# Reshaping an Antibody Fv Against a DUF2513 Protein, One Substitution at a Time

The target is a DUF2513 domain-containing protein from the bacterium *Oceanithermus* sp.; "DUF" marks a domain of unknown function. The chain used here, which may be only one domain of the full protein, is:

Target sequence: MELDWELFNSILKRVESMPPGDWLQLDDPLEVEHALLLRDGGLVELLDVSTHDGKAVVIKRLTLQGHNYLNHIRNETVYRKLKEYVAQSGGRFAFDVILALAKKYALGLMS

The binder is an antibody Fv, a heavy and a light variable domain. Its residues carry the prefixes H: and L:, while target residues have no prefix. Numbers simply count along each chain, so they won't match the usual antibody schemes.

Starting binder: VH: EVQLVESGGGLVQPGGSLRLSCAASGFTFSGYTMSWVRQAPGKGLEWVSVIFVTGNTNYADSVKGRFTISRHNSKNTLYLQMNSLRAEDTAVYYCARLNNTLDVWGQGTTVTVSS VL: DIVMTQSPSFLSASVGDRVTITCRASQGVHEYNLAWYQQKPGKAPKLLIYAVDKLQSGVPSRFSGSGSGTEFTLTISSLQPEDFATYYCQQYSPGGRHTFGQGTKLEIK

Here is the predicted structure of the unmutated complex.
């Protein structure tokens, strides 16, 4: 399965838009795998609600790191630079590098 | 206000085809998984098909290979293409929005398959 | 697939009565995936309860849900005339699959 940077961003934005106390359930295999990677990267908190019929997850909230990442990519310059990085990688990016670059580009704009 | 409005139902002969539409309003359509659920006369509710945000789809075994769910996000419209219709497909067809559960339903459109 | 079985299938009660409808699953159902719907004749189903015990917006507080594992209940604490309807439990399985109980038809005496 190839990673989709815009799918990561879409999932994070959907979680951000939830009212307090709500959750986002995902059970499309592509979305589930991306959500698990977001959990592993420290961007979301989720519960595994899989059954013997298939995998599913419930995302409860963004972590602080998840919120910070979304705030960084709201800046169009940061987003564009990340998009260029993803395009130059031929779609083979490391998400931990995306997180580091988002912060780096955001800090660069402060100067 | 969130609304779903189905259309395209009617009378059709066995083996025929029919396309249902569901117009969505009051929410960001492209951000939600959408489902079709049907109810035969005097019977309970039966799930038919789902289309995810990603465009992936799934179907009940009873309709797999005959029905195709699709969506046109810029038109806020969900579709169900029904081919090779059978008498047992006679039902009211509902579209519904999945927001962790089926929280918004349309009024339904009636499909009658009869010779 | 998970089979959802409701009891009773048919129930007659008076205004003011406490009514309980039970739903049993053939396998364990995660609490996030269990909901209850009300359907009046000629109308679309309406979501009442989601995640076992959470009331949908606009649903009167006389409706409540409980349960876990394979057994779940819908309770109407004081039945009103407008509560005449068929009630469905529903579980959600991965892959977008929904399974509904056969329904409980509630008639008001």
């Amino acid at each position: 399965m190839e990673l989709d940077w815009e799918l990561f961003n879409s999932i994070l934005k959907r979680v951000e838009s939830m009212p307090p106390g709500d959750w986002l359930q995902l059970d499309d295999p592509l979305e589930v795998e991306h959500a698990l990677l977001l959990r592993d990267g420290g961007l979301v908190e989720l519960l595994d609600v899989s059954t013997h019929d298939g995998k599913a997850v419930v995302i409860k909230r963004l972590t602080l790191q998840g919120h910070n990442y979304l705030n960084h990519i709201r800046n169009e310059t940061v987003y564009r630079k990340l998009k260029e990085y993803v395009a130059q990688s031929g779609g083979r990016f490391a998400f931990d590098v995306i997180l580091a670059l988002a912060k780096k580009y955001a800090l660069g704009l402060m100067s | 206000e969130v609304q779903l409005v189905e259309s395209g139902g009617g009378l059709v002969q066995p083996g025929g085809s029919l396309r249902l539409s569901c117009a969505a309003s009051g929410f960001t359509f492209s951000g939600y998984t959408m489902s079709w659920v049907r109810q035969a006369p005097g019977k309970g509710l039966e799930w038919v098909s789902v289309i995810f945000v990603t465009g992936n789809t799934n179907y009940a075994d009873s309709v797999k290979g005959r029905f195709t769910i699709s969506r046109h996000n810029s038109k806020n419209t969900l579709y169900l293409q029904m081919n090779s219709l059978r008498a047992e497909d006679t039902a009211v067809y509902y579209c519904a929005r999945l927001n962790n559960t089926l929280d918004v339903w349309g009024q339904g459109t009636t499909v009658t398959v009869s010779s | 697939d998970i089979v959802m079985t409701q009891s009773p299938s048919f129930l007659s009660a008076s205004v003011g009565d406490r009514v309980t409808i039970t739903c049993r699953a053939s396998q364990g159902v995660h609490e996030y995936n269990l909901a209850w719907y009300q359907q009046k004749p000629g109308k679309a189903p309406k979501l009442l309860i989601y995640a076992v015990d959470k009331l949908q917006s606009g649903v009167p507080s006389r409706f409540s849900g409980s349960g876990s594992g394979t057994e779940f209940t819908l309770t109407i604490s004081s039945l009103q005339p407008e509560d005449f309807a068929t009630y469905y439990c529903q579980q959600y399985s991965p892959g977008g699959r929904h399974t509904f109980g056969q329904g409980t038809k509630l008639e008001i005496k």

The site mixes several surfaces. Trp23 and the strand residues Leu47 and Val58 offer a greasy patch, with Lys60 close by. Around it lie many acids: Asp27 and Asp28 in one loop, Asp53 in another, Glu31 on a helix. Arg14 and Lys55 add some positive charge. In the starting model, the heavy chain covers Asp27, Asp28 and Trp23, while the light chain reaches from Trp23 across to the loop around Asp53.

Everything below, structures and outcomes alike, is computed rather than measured, and real binding may differ. Each candidate is compared with the running best and replaces it only if predicted to bind better.

## 1. Lysine in place of L:Ser93

We would like to know, if possible, whether the variant with lysine in place of L:Ser93 should be considered a downgrade from the running best. No, the prediction is essentially a lateral move, and the running best stays as it was. L:Ser93 sits in CDR-L3, where it makes only slight contact with the target's Asp27 and Asp53. The lysine lies against Asp53 and forms a salt bridge with it, a natural match of opposite charges. Meanwhile, neighboring L:Pro94 loses its contact with the target's Lys55, which may offset the gain.

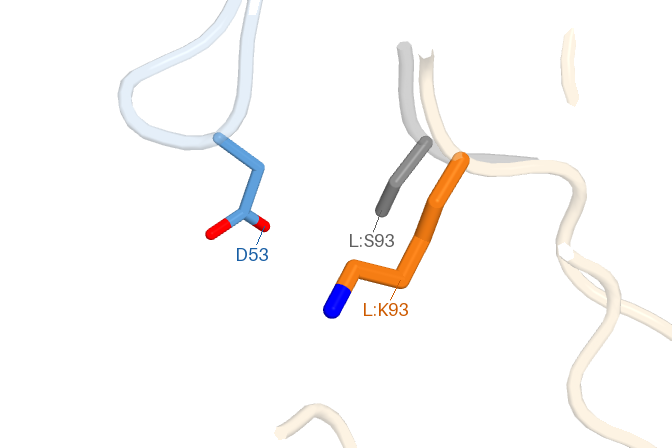
Lysine (orange) in place of L:Ser93 (gray), with the target's Asp53 in blue. Only one of the repeated predictions is pictured each time, with dashes for its possible hydrogen bonds; the text counts only contacts that most of the models share.

## 2. Leucine in place of L:Tyr32 and leucine in place of L:Gly95

Could you be kind and say whether, after leucine replaces both L:Tyr32 and L:Gly95, the binder attaches to the target better than before? No, it is predicted to attach less well, so neither substitution is kept. L:Tyr32, in CDR-L1, rests on the target's Trp23, Leu47 and Val58 and hydrogen-bonds to Lys60. Leucine keeps the contacts with Trp23 and Val58 but loses the other two. In CDR-L3, L:Leu95 keeps the backbone hydrogen bond to Asp27 and adds contact with Pro29. The loss of tyrosine's polar contact may matter, but with two changes made together, neither can be blamed alone.

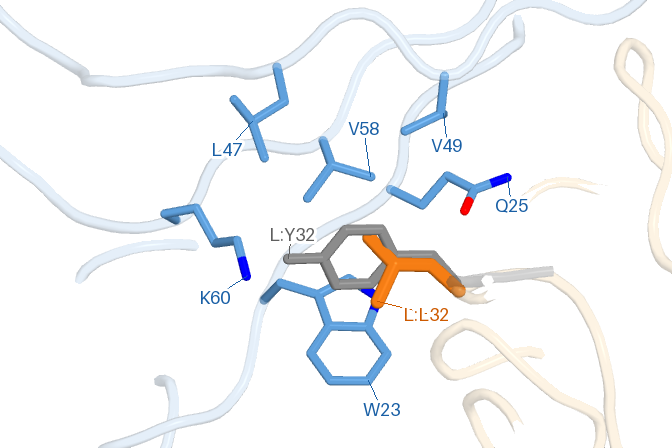
Leucine in place of L:Tyr32, near the target's Trp23, Leu47, Val58 and Lys60.

## 3. Isoleucine in place of L:Tyr32

Should I prioritize isoleucine in place of L:Tyr32 when choosing which binders to make? No, deprioritize it; binding is predicted to fall sharply, and the tyrosine stays in the running best. Of the tyrosine's contacts, only the one with the target's Trp23 survives. Leu47, Val58 and the hydrogen bond to Lys60 are all lost, along with L:Pro94's contact with Lys55. Two new hydrogen bonds appear elsewhere, from the backbone of H:Gly31 to Arg14 and from L:Tyr50 to Asp22, but they don't rescue the prediction. A likely reason is that isoleucine is smaller than tyrosine and has no polar group to offer Lys60.

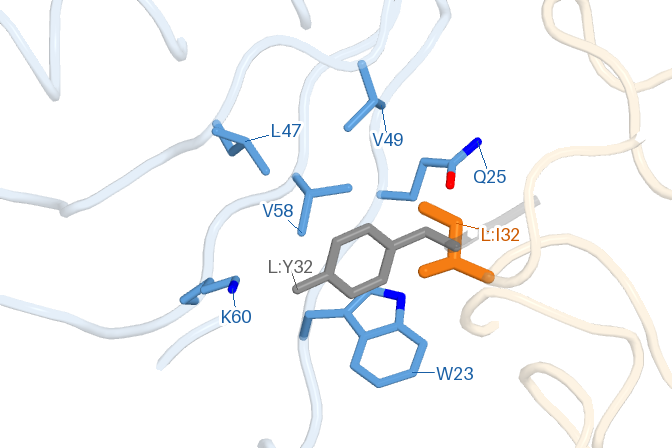
Isoleucine in place of L:Tyr32, near the target's Trp23, Leu47, Val58 and Lys60.

## 4. Leucine in place of H:Phe52

Can you tell me whether leucine in place of H:Phe52 improves or worsens binding to the target? It worsens it, by a wide margin in the prediction, and the running best is unchanged. H:Phe52 is in CDR-H2, its ring lying against the target's Asp27 and Asp28. With leucine there, the model no longer settles on a trustworthy placement of the binder, so there are no new contacts to interpret. Leucine is also greasy, so hydrophobicity alone doesn't seem to be enough here; the size or flatness of the aromatic ring may be what counts.

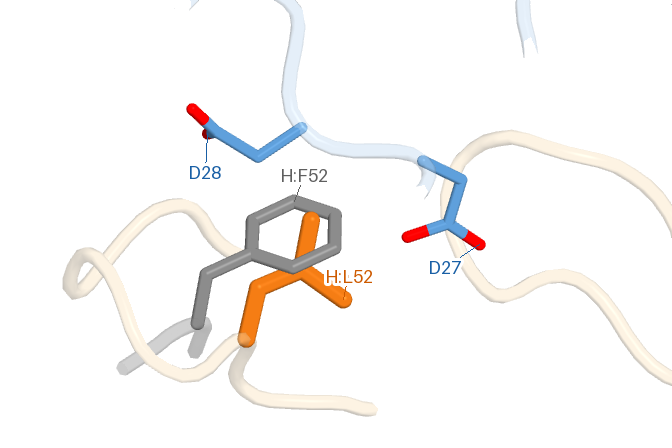
Leucine in place of H:Phe52, near the target's Asp27 and Asp28.

## 5. Glycine in place of H:Phe52 and histidine in place of L:Ser93

In a hypothetical where the running best acquires glycine in place of H:Phe52 and histidine in place of L:Ser93, which direction would binding move? Downward, most likely, and far; neither substitution is carried forward. Glycine has no side chain with which to cover the target's Asp27 and Asp28 as the phenylalanine does. Histidine replaces a serine that makes only light contact with Asp27 and Asp53. Once again no dependable arrangement emerges, so the histidine's own effect can't be read. Losing the aromatic ring is a plausible cause, though the pairing leaves that unproven.

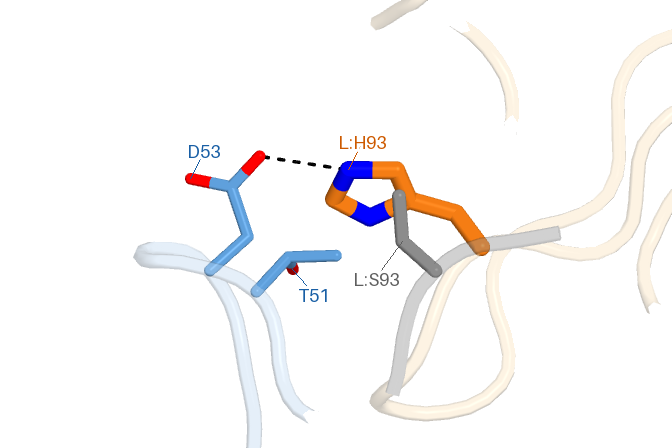
Histidine in place of L:Ser93, near the target's Thr51 and Asp53.

## 6. Tryptophan in place of H:Asn100 and serine in place of L:Tyr92

Is the pairing of tryptophan in place of H:Asn100 with serine in place of L:Tyr92 harmful or helpful? Harmful, apparently, with a large predicted drop, so both original residues stay. H:Asn100, in CDR-H3, lies on the target's Trp23, and its side chain hydrogen-bonds to the backbone of Trp23 and Gln25. Tryptophan keeps the contact with Trp23 but not the hydrogen bonds. L:Tyr92, in CDR-L3, touches Gln25 and Asp27 and hydrogen-bonds to Asp27; serine keeps only a faint brush with Gln25. Both sites lose polar contacts, and this candidate can't say which loss costs more.

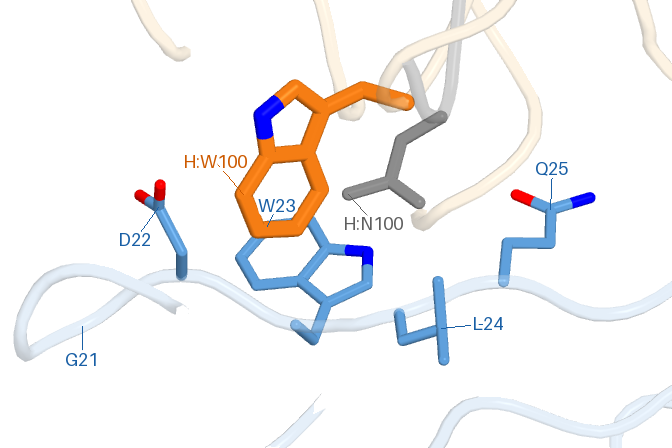
Tryptophan in place of H:Asn100, near the target's Trp23, Leu24 and Gln25.

## 7. Valine in place of H:Asn100

We would like to know, if possible, whether the variant with valine in place of H:Asn100 should be considered a downgrade from the running best. Yes, a downgrade, and a severe one by prediction; the asparagine remains. Here the position is tested alone. Valine's side chain can't form the hydrogen bonds that asparagine makes to the backbone of the target's Trp23 and Gln25, which probably explains the fall. The model finds no reliable binding arrangement for this candidate, so replacement contacts can't be described.

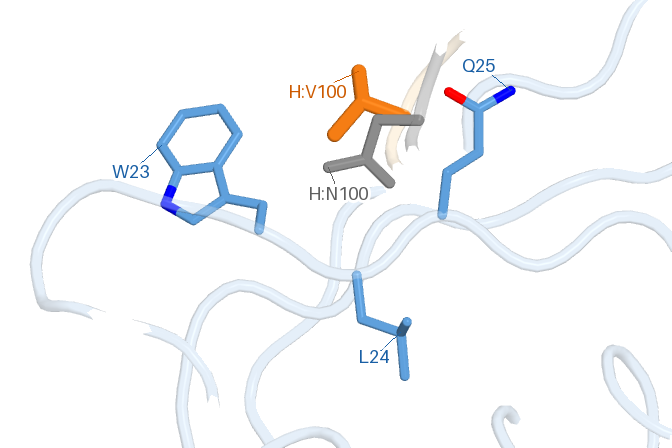
Valine in place of H:Asn100, near the target's Trp23, Leu24 and Gln25.

## 8. Lysine in place of L:Glu31

Could you be kind and say whether, after lysine replaces L:Glu31, the binder attaches to the target better than before? Yes, it is predicted to attach better, and this candidate becomes the running best. The position is in CDR-L1, beside L:Tyr32, yet neither the glutamate nor the lysine holds a steady contact with the target. The contacts therefore don't explain the gain. One tentative idea is charge: the site is rich in acids, and swapping a negative side chain for a positive one could ease repulsion at a distance.

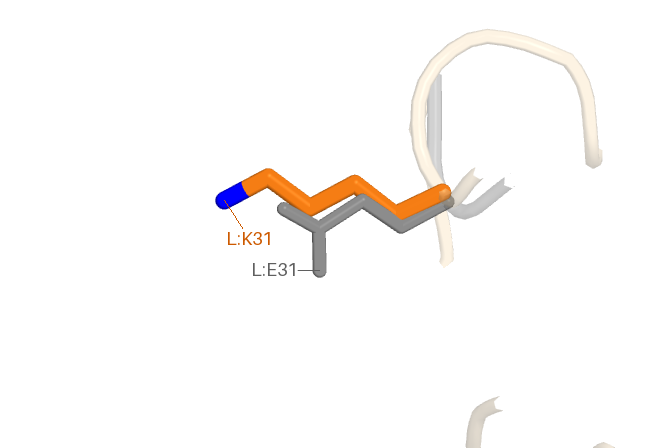
Lysine in place of L:Glu31, with no target residue close enough to be drawn.

## 9. Isoleucine in place of L:Val29 and alanine in place of L:Pro94

Should I prioritize isoleucine in place of L:Val29 together with alanine in place of L:Pro94 when choosing which binders to make? Yes, prioritize the pair; binding is predicted to rise, and both join L:Lys31 in the running best. L:Val29, in CDR-L1, doesn't touch the target, and nor does the isoleucine. In CDR-L3, L:Pro94 lies against the target's Thr51, Gly54, Lys55 and Ala56, whereas alanine keeps only Gly54 and Lys55. L:Ile2, near the start of the light chain, now covers Thr51. The smaller alanine may let the loop settle differently, but the two substitutions' shares can't be separated.

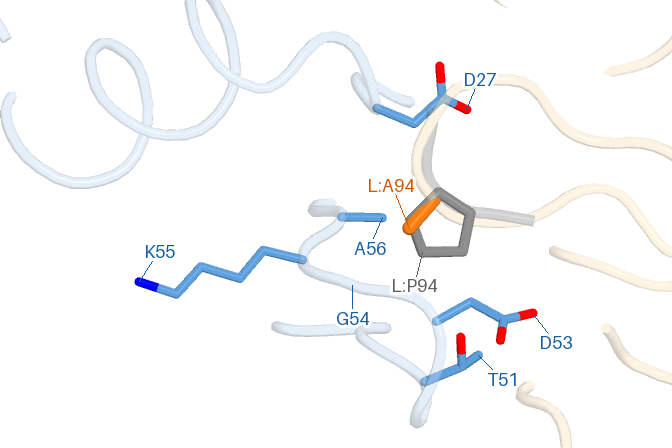
Alanine in place of L:Pro94, near the target's Thr51, Gly54, Lys55 and Ala56.

## 10. Serine in place of H:Asn56 and arginine in place of L:Ala94

Can you tell me whether serine in place of H:Asn56 with arginine in place of L:Ala94 improves or worsens binding to the target? It worsens it, strongly so in the prediction, and neither is kept. H:Asn56, in CDR-H2, touches the target's Asp28 and hydrogen-bonds to it; serine hardly reaches it. Arginine gives up Lys55 but contacts Asp53 and Gly54, and its side chain hydrogen-bonds to the backbone of Asp53. L:Gly95 and L:Gly96 also gain backbone hydrogen bonds to Asp27. Since the light chain appears to gain contacts, the weakened hold on Asp28 is a reasonable suspect, but not an isolated one.

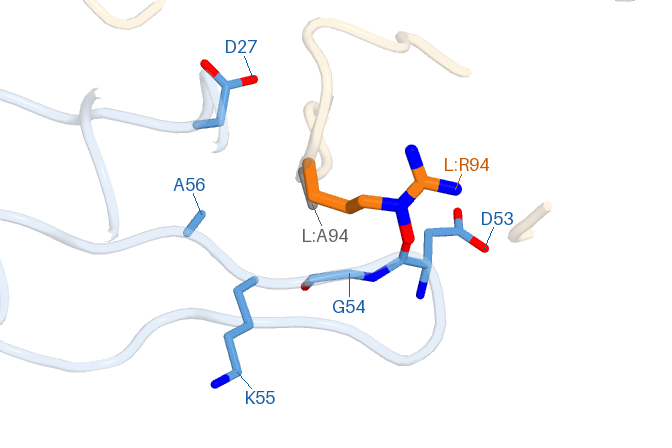
Arginine in place of L:Ala94, near the target's Asp53, Gly54 and Lys55.

## 11. Isoleucine in place of L:Tyr32, on the updated binder

In a hypothetical where the running best, now with its three light-chain changes, acquires isoleucine in place of L:Tyr32, which direction would binding move? Downward, most likely, and by a large step; the tyrosine stays. This time isoleucine touches the target's Trp23, Val49 and Val58, and H:Val53 gains contact with Arg14. What goes missing is the contact with Leu47 and the hydrogen bond to Lys60. As greasy contact is partly kept, the lost polar partner for Lys60 looks like a probable contributor.

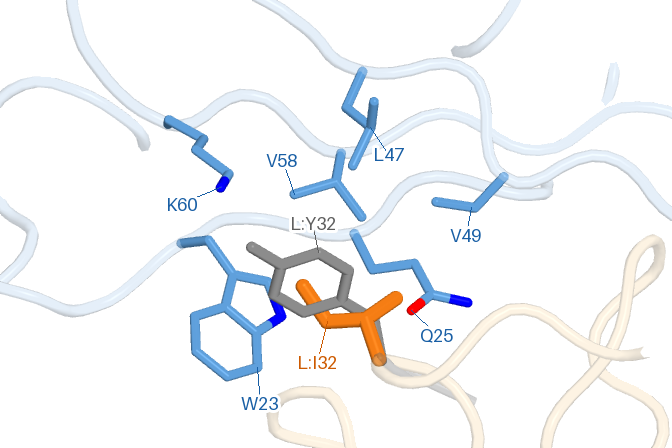
Isoleucine in place of L:Tyr32 in the updated binder, near the target's Trp23, Val49, Val58 and Lys60.

## 12. Leucine in place of H:Asn100

Is leucine in place of H:Asn100 harmful or helpful? Harmful, apparently, with a large predicted loss, and the running best doesn't change. Leucine is close to asparagine in size but has no polar group, so it can't supply the side-chain hydrogen bonds to the backbone of the target's Trp23 and Gln25. That missing polarity is the likeliest explanation. The model offers no binding arrangement firm enough to show what leucine touches instead.

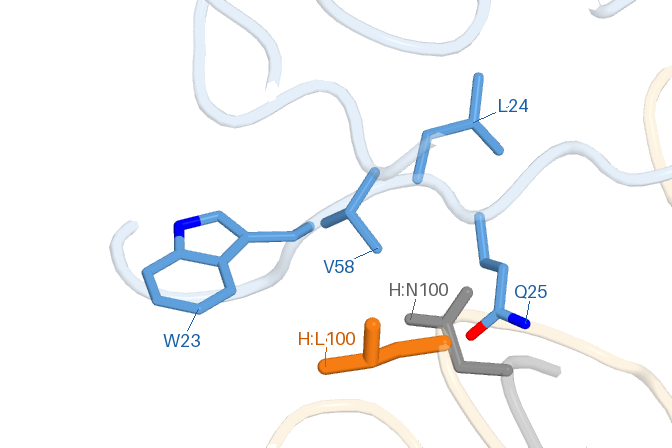
Leucine in place of H:Asn100, near the target's Trp23, Leu24 and Gln25.

## 13. Aspartate in place of H:Asn56 and serine in place of L:Tyr32

We would like to know, if possible, whether the variant with aspartate in place of H:Asn56 and serine in place of L:Tyr32 should be considered a downgrade from the running best. Yes, a downgrade, and a steep one as modelled; both substitutions are dropped. The binder now sits differently on the target. H:Asp56 lies against Leu47 rather than Asp28, and L:Ser32 holds no steady contact. Aspartate would bring negative charge towards the negative Asp28, and serine is too small to replace tyrosine's broad contact. Either could contribute, and the shifted placement makes it harder still to divide the blame.

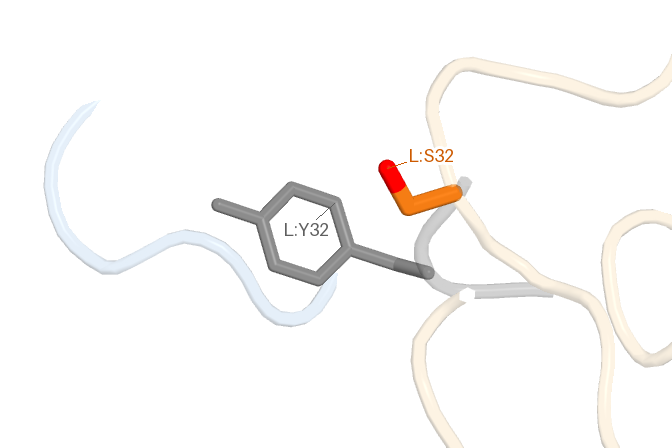
Serine in place of L:Tyr32, with the old binder laid onto the new pose and no target residue close enough to be drawn.

## 14. Histidine in place of H:Thr54

Could you be kind and say whether, after histidine replaces H:Thr54, the binder attaches to the target better than before? No, it is predicted to attach far less well, and the threonine is retained. H:Thr54, in CDR-H2, touches the target's Asp28 and Glu31 and hydrogen-bonds to Asp28. Histidine turns to the helices instead, touching Leu7 and Glu31 and hydrogen-bonding to Glu31. L:Gly96 also gains a backbone hydrogen bond to Asp27. The new contacts don't make up the difference, perhaps because the bulkier ring gives up the hold on Asp28.

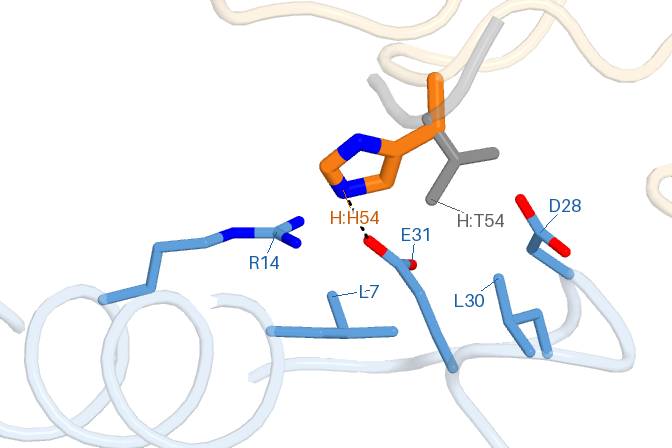
Histidine in place of H:Thr54, near the target's Leu7, Asp28 and Glu31.

## 15. Arginine in place of L:Tyr92

Should I prioritize arginine in place of L:Tyr92 when choosing which binders to make? Yes, prioritize it; binding is predicted to rise, and the arginine enters the running best. The tyrosine touches the target's Gln25 and Asp27 and hydrogen-bonds to Asp27. Arginine stays on Gln25, hydrogen-bonds through its side chain to that residue's backbone, and forms a salt bridge with Asp27. H:Asn100 gains contact with Gln25, and L:Gly96 gains a backbone hydrogen bond to Asp27. Positive charge facing a negative aspartate is the simplest explanation for the gain.

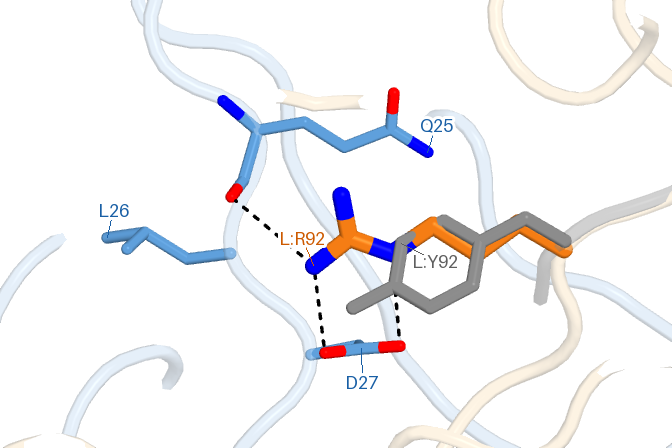
Arginine in place of L:Tyr92, near the target's Gln25 and Asp27.

## 16. Phenylalanine in place of L:His98

Can you tell me whether phenylalanine in place of L:His98 improves or worsens binding to the target? Neither; it looks neutral in the prediction, and the histidine stays. This position is towards the end of CDR-L3, and neither side chain holds a steady contact with the target. That fits the flat result. The one recorded difference is elsewhere: L:Ile2 loses its contact with Thr51, apparently at little cost.

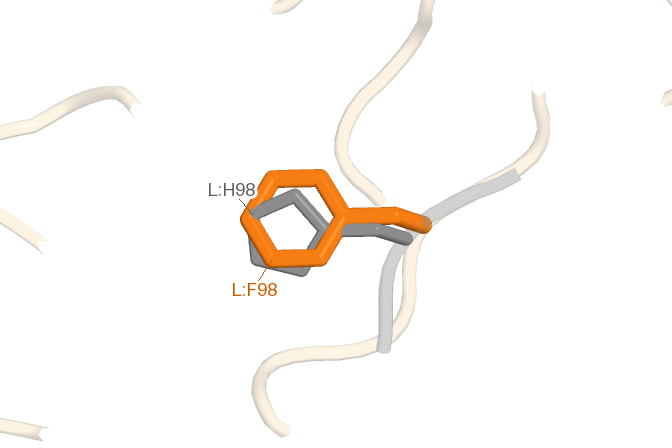
Phenylalanine in place of L:His98, with no target residue close enough to be drawn.

## 17. Tyrosine in place of L:Ala94

In a hypothetical where the running best acquires tyrosine in place of L:Ala94, which direction would binding move? Probably nowhere; it is expected to stay flat, and the alanine is kept. In the current binder the alanine touches only the target's Gly54. Tyrosine adds contact with Asp53, and L:Gln27 gains hydrogen bonds to Asp53 and to the backbone of His52. In exchange, L:Ser93 loses its own hydrogen bond to Asp53. Gains and losses around this loop may roughly cancel.

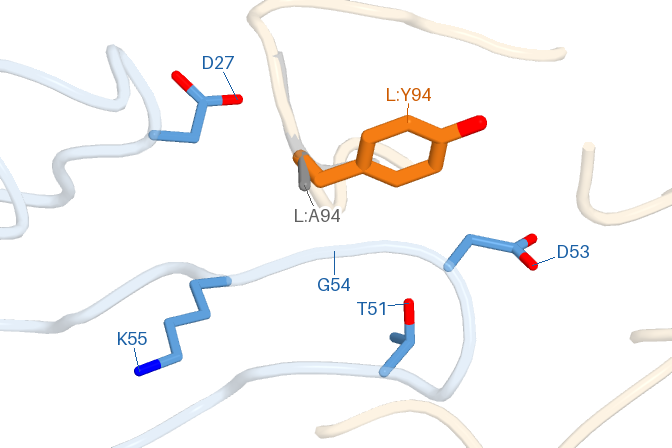
Tyrosine in place of L:Ala94, near the target's Asp53 and Gly54.

## The overall best

The best design is the one reached with arginine in place of L:Tyr92. It differs from the start at four light-chain positions: L:Ile29, L:Lys31, L:Arg92 and L:Ala94. It is predicted to bind far better than the starting binder, and its heavy chain is unchanged.

Final binder: VH: EVQLVESGGGLVQPGGSLRLSCAASGFTFSGYTMSWVRQAPGKGLEWVSVIFVTGNTNYADSVKGRFTISRHNSKNTLYLQMNSLRAEDTAVYYCARLNNTLDVWGQGTTVTVSS VL: DIVMTQSPSFLSASVGDRVTITCRASQGIHKYNLAWYQQKPGKAPKLLIYAVDKLQSGVPSRFSGSGSGTEFTLTISSLQPEDFATYYCQQRSAGGRHTFGQGTKLEIK

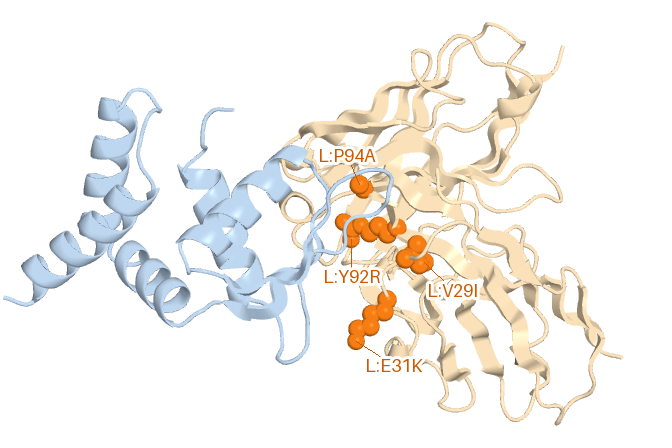
The whole final complex, with the target in pale blue, the binder in pale orange, and the side chains that differ from the start as orange spheres.

## What this target wants from a binder

The predictions favor a polar side chain at H:100 that can hydrogen-bond to the backbone of Trp23 and Gln25. Valine and leucine each fail there alone; tryptophan also fares badly, though alongside another change. At L:32 they favor tyrosine, which combines broad contact on Trp23, Leu47 and Val58 with a hydrogen bond to Lys60. Isoleucine falls far short twice, and leucine and serine do no better in paired candidates.

In CDR-H2, an aromatic ring at H:52 is favored over leucine, and threonine at H:54 over histidine. Asparagine at H:56 looks worth keeping for its hold on Asp28, but both replacements were tested alongside other changes, so that advice is softer.

The acids reward positive charge in some places. Arginine at L:92, facing Asp27, is the clearest case, and lysine at L:31 also helps, without a contact to explain it. Charge is no guarantee, though: lysine at L:93 pairs with Asp53 and gains nothing overall. Position L:94 seems tolerant, with alanine and tyrosine about equal, and L:98 accepts phenylalanine without much effect.

What to avoid, on these predictions, is trading the polar contacts at H:100 and L:32 for purely greasy ones, or stripping the aromatic ring from H:52. New contacts elsewhere rarely make up for those losses.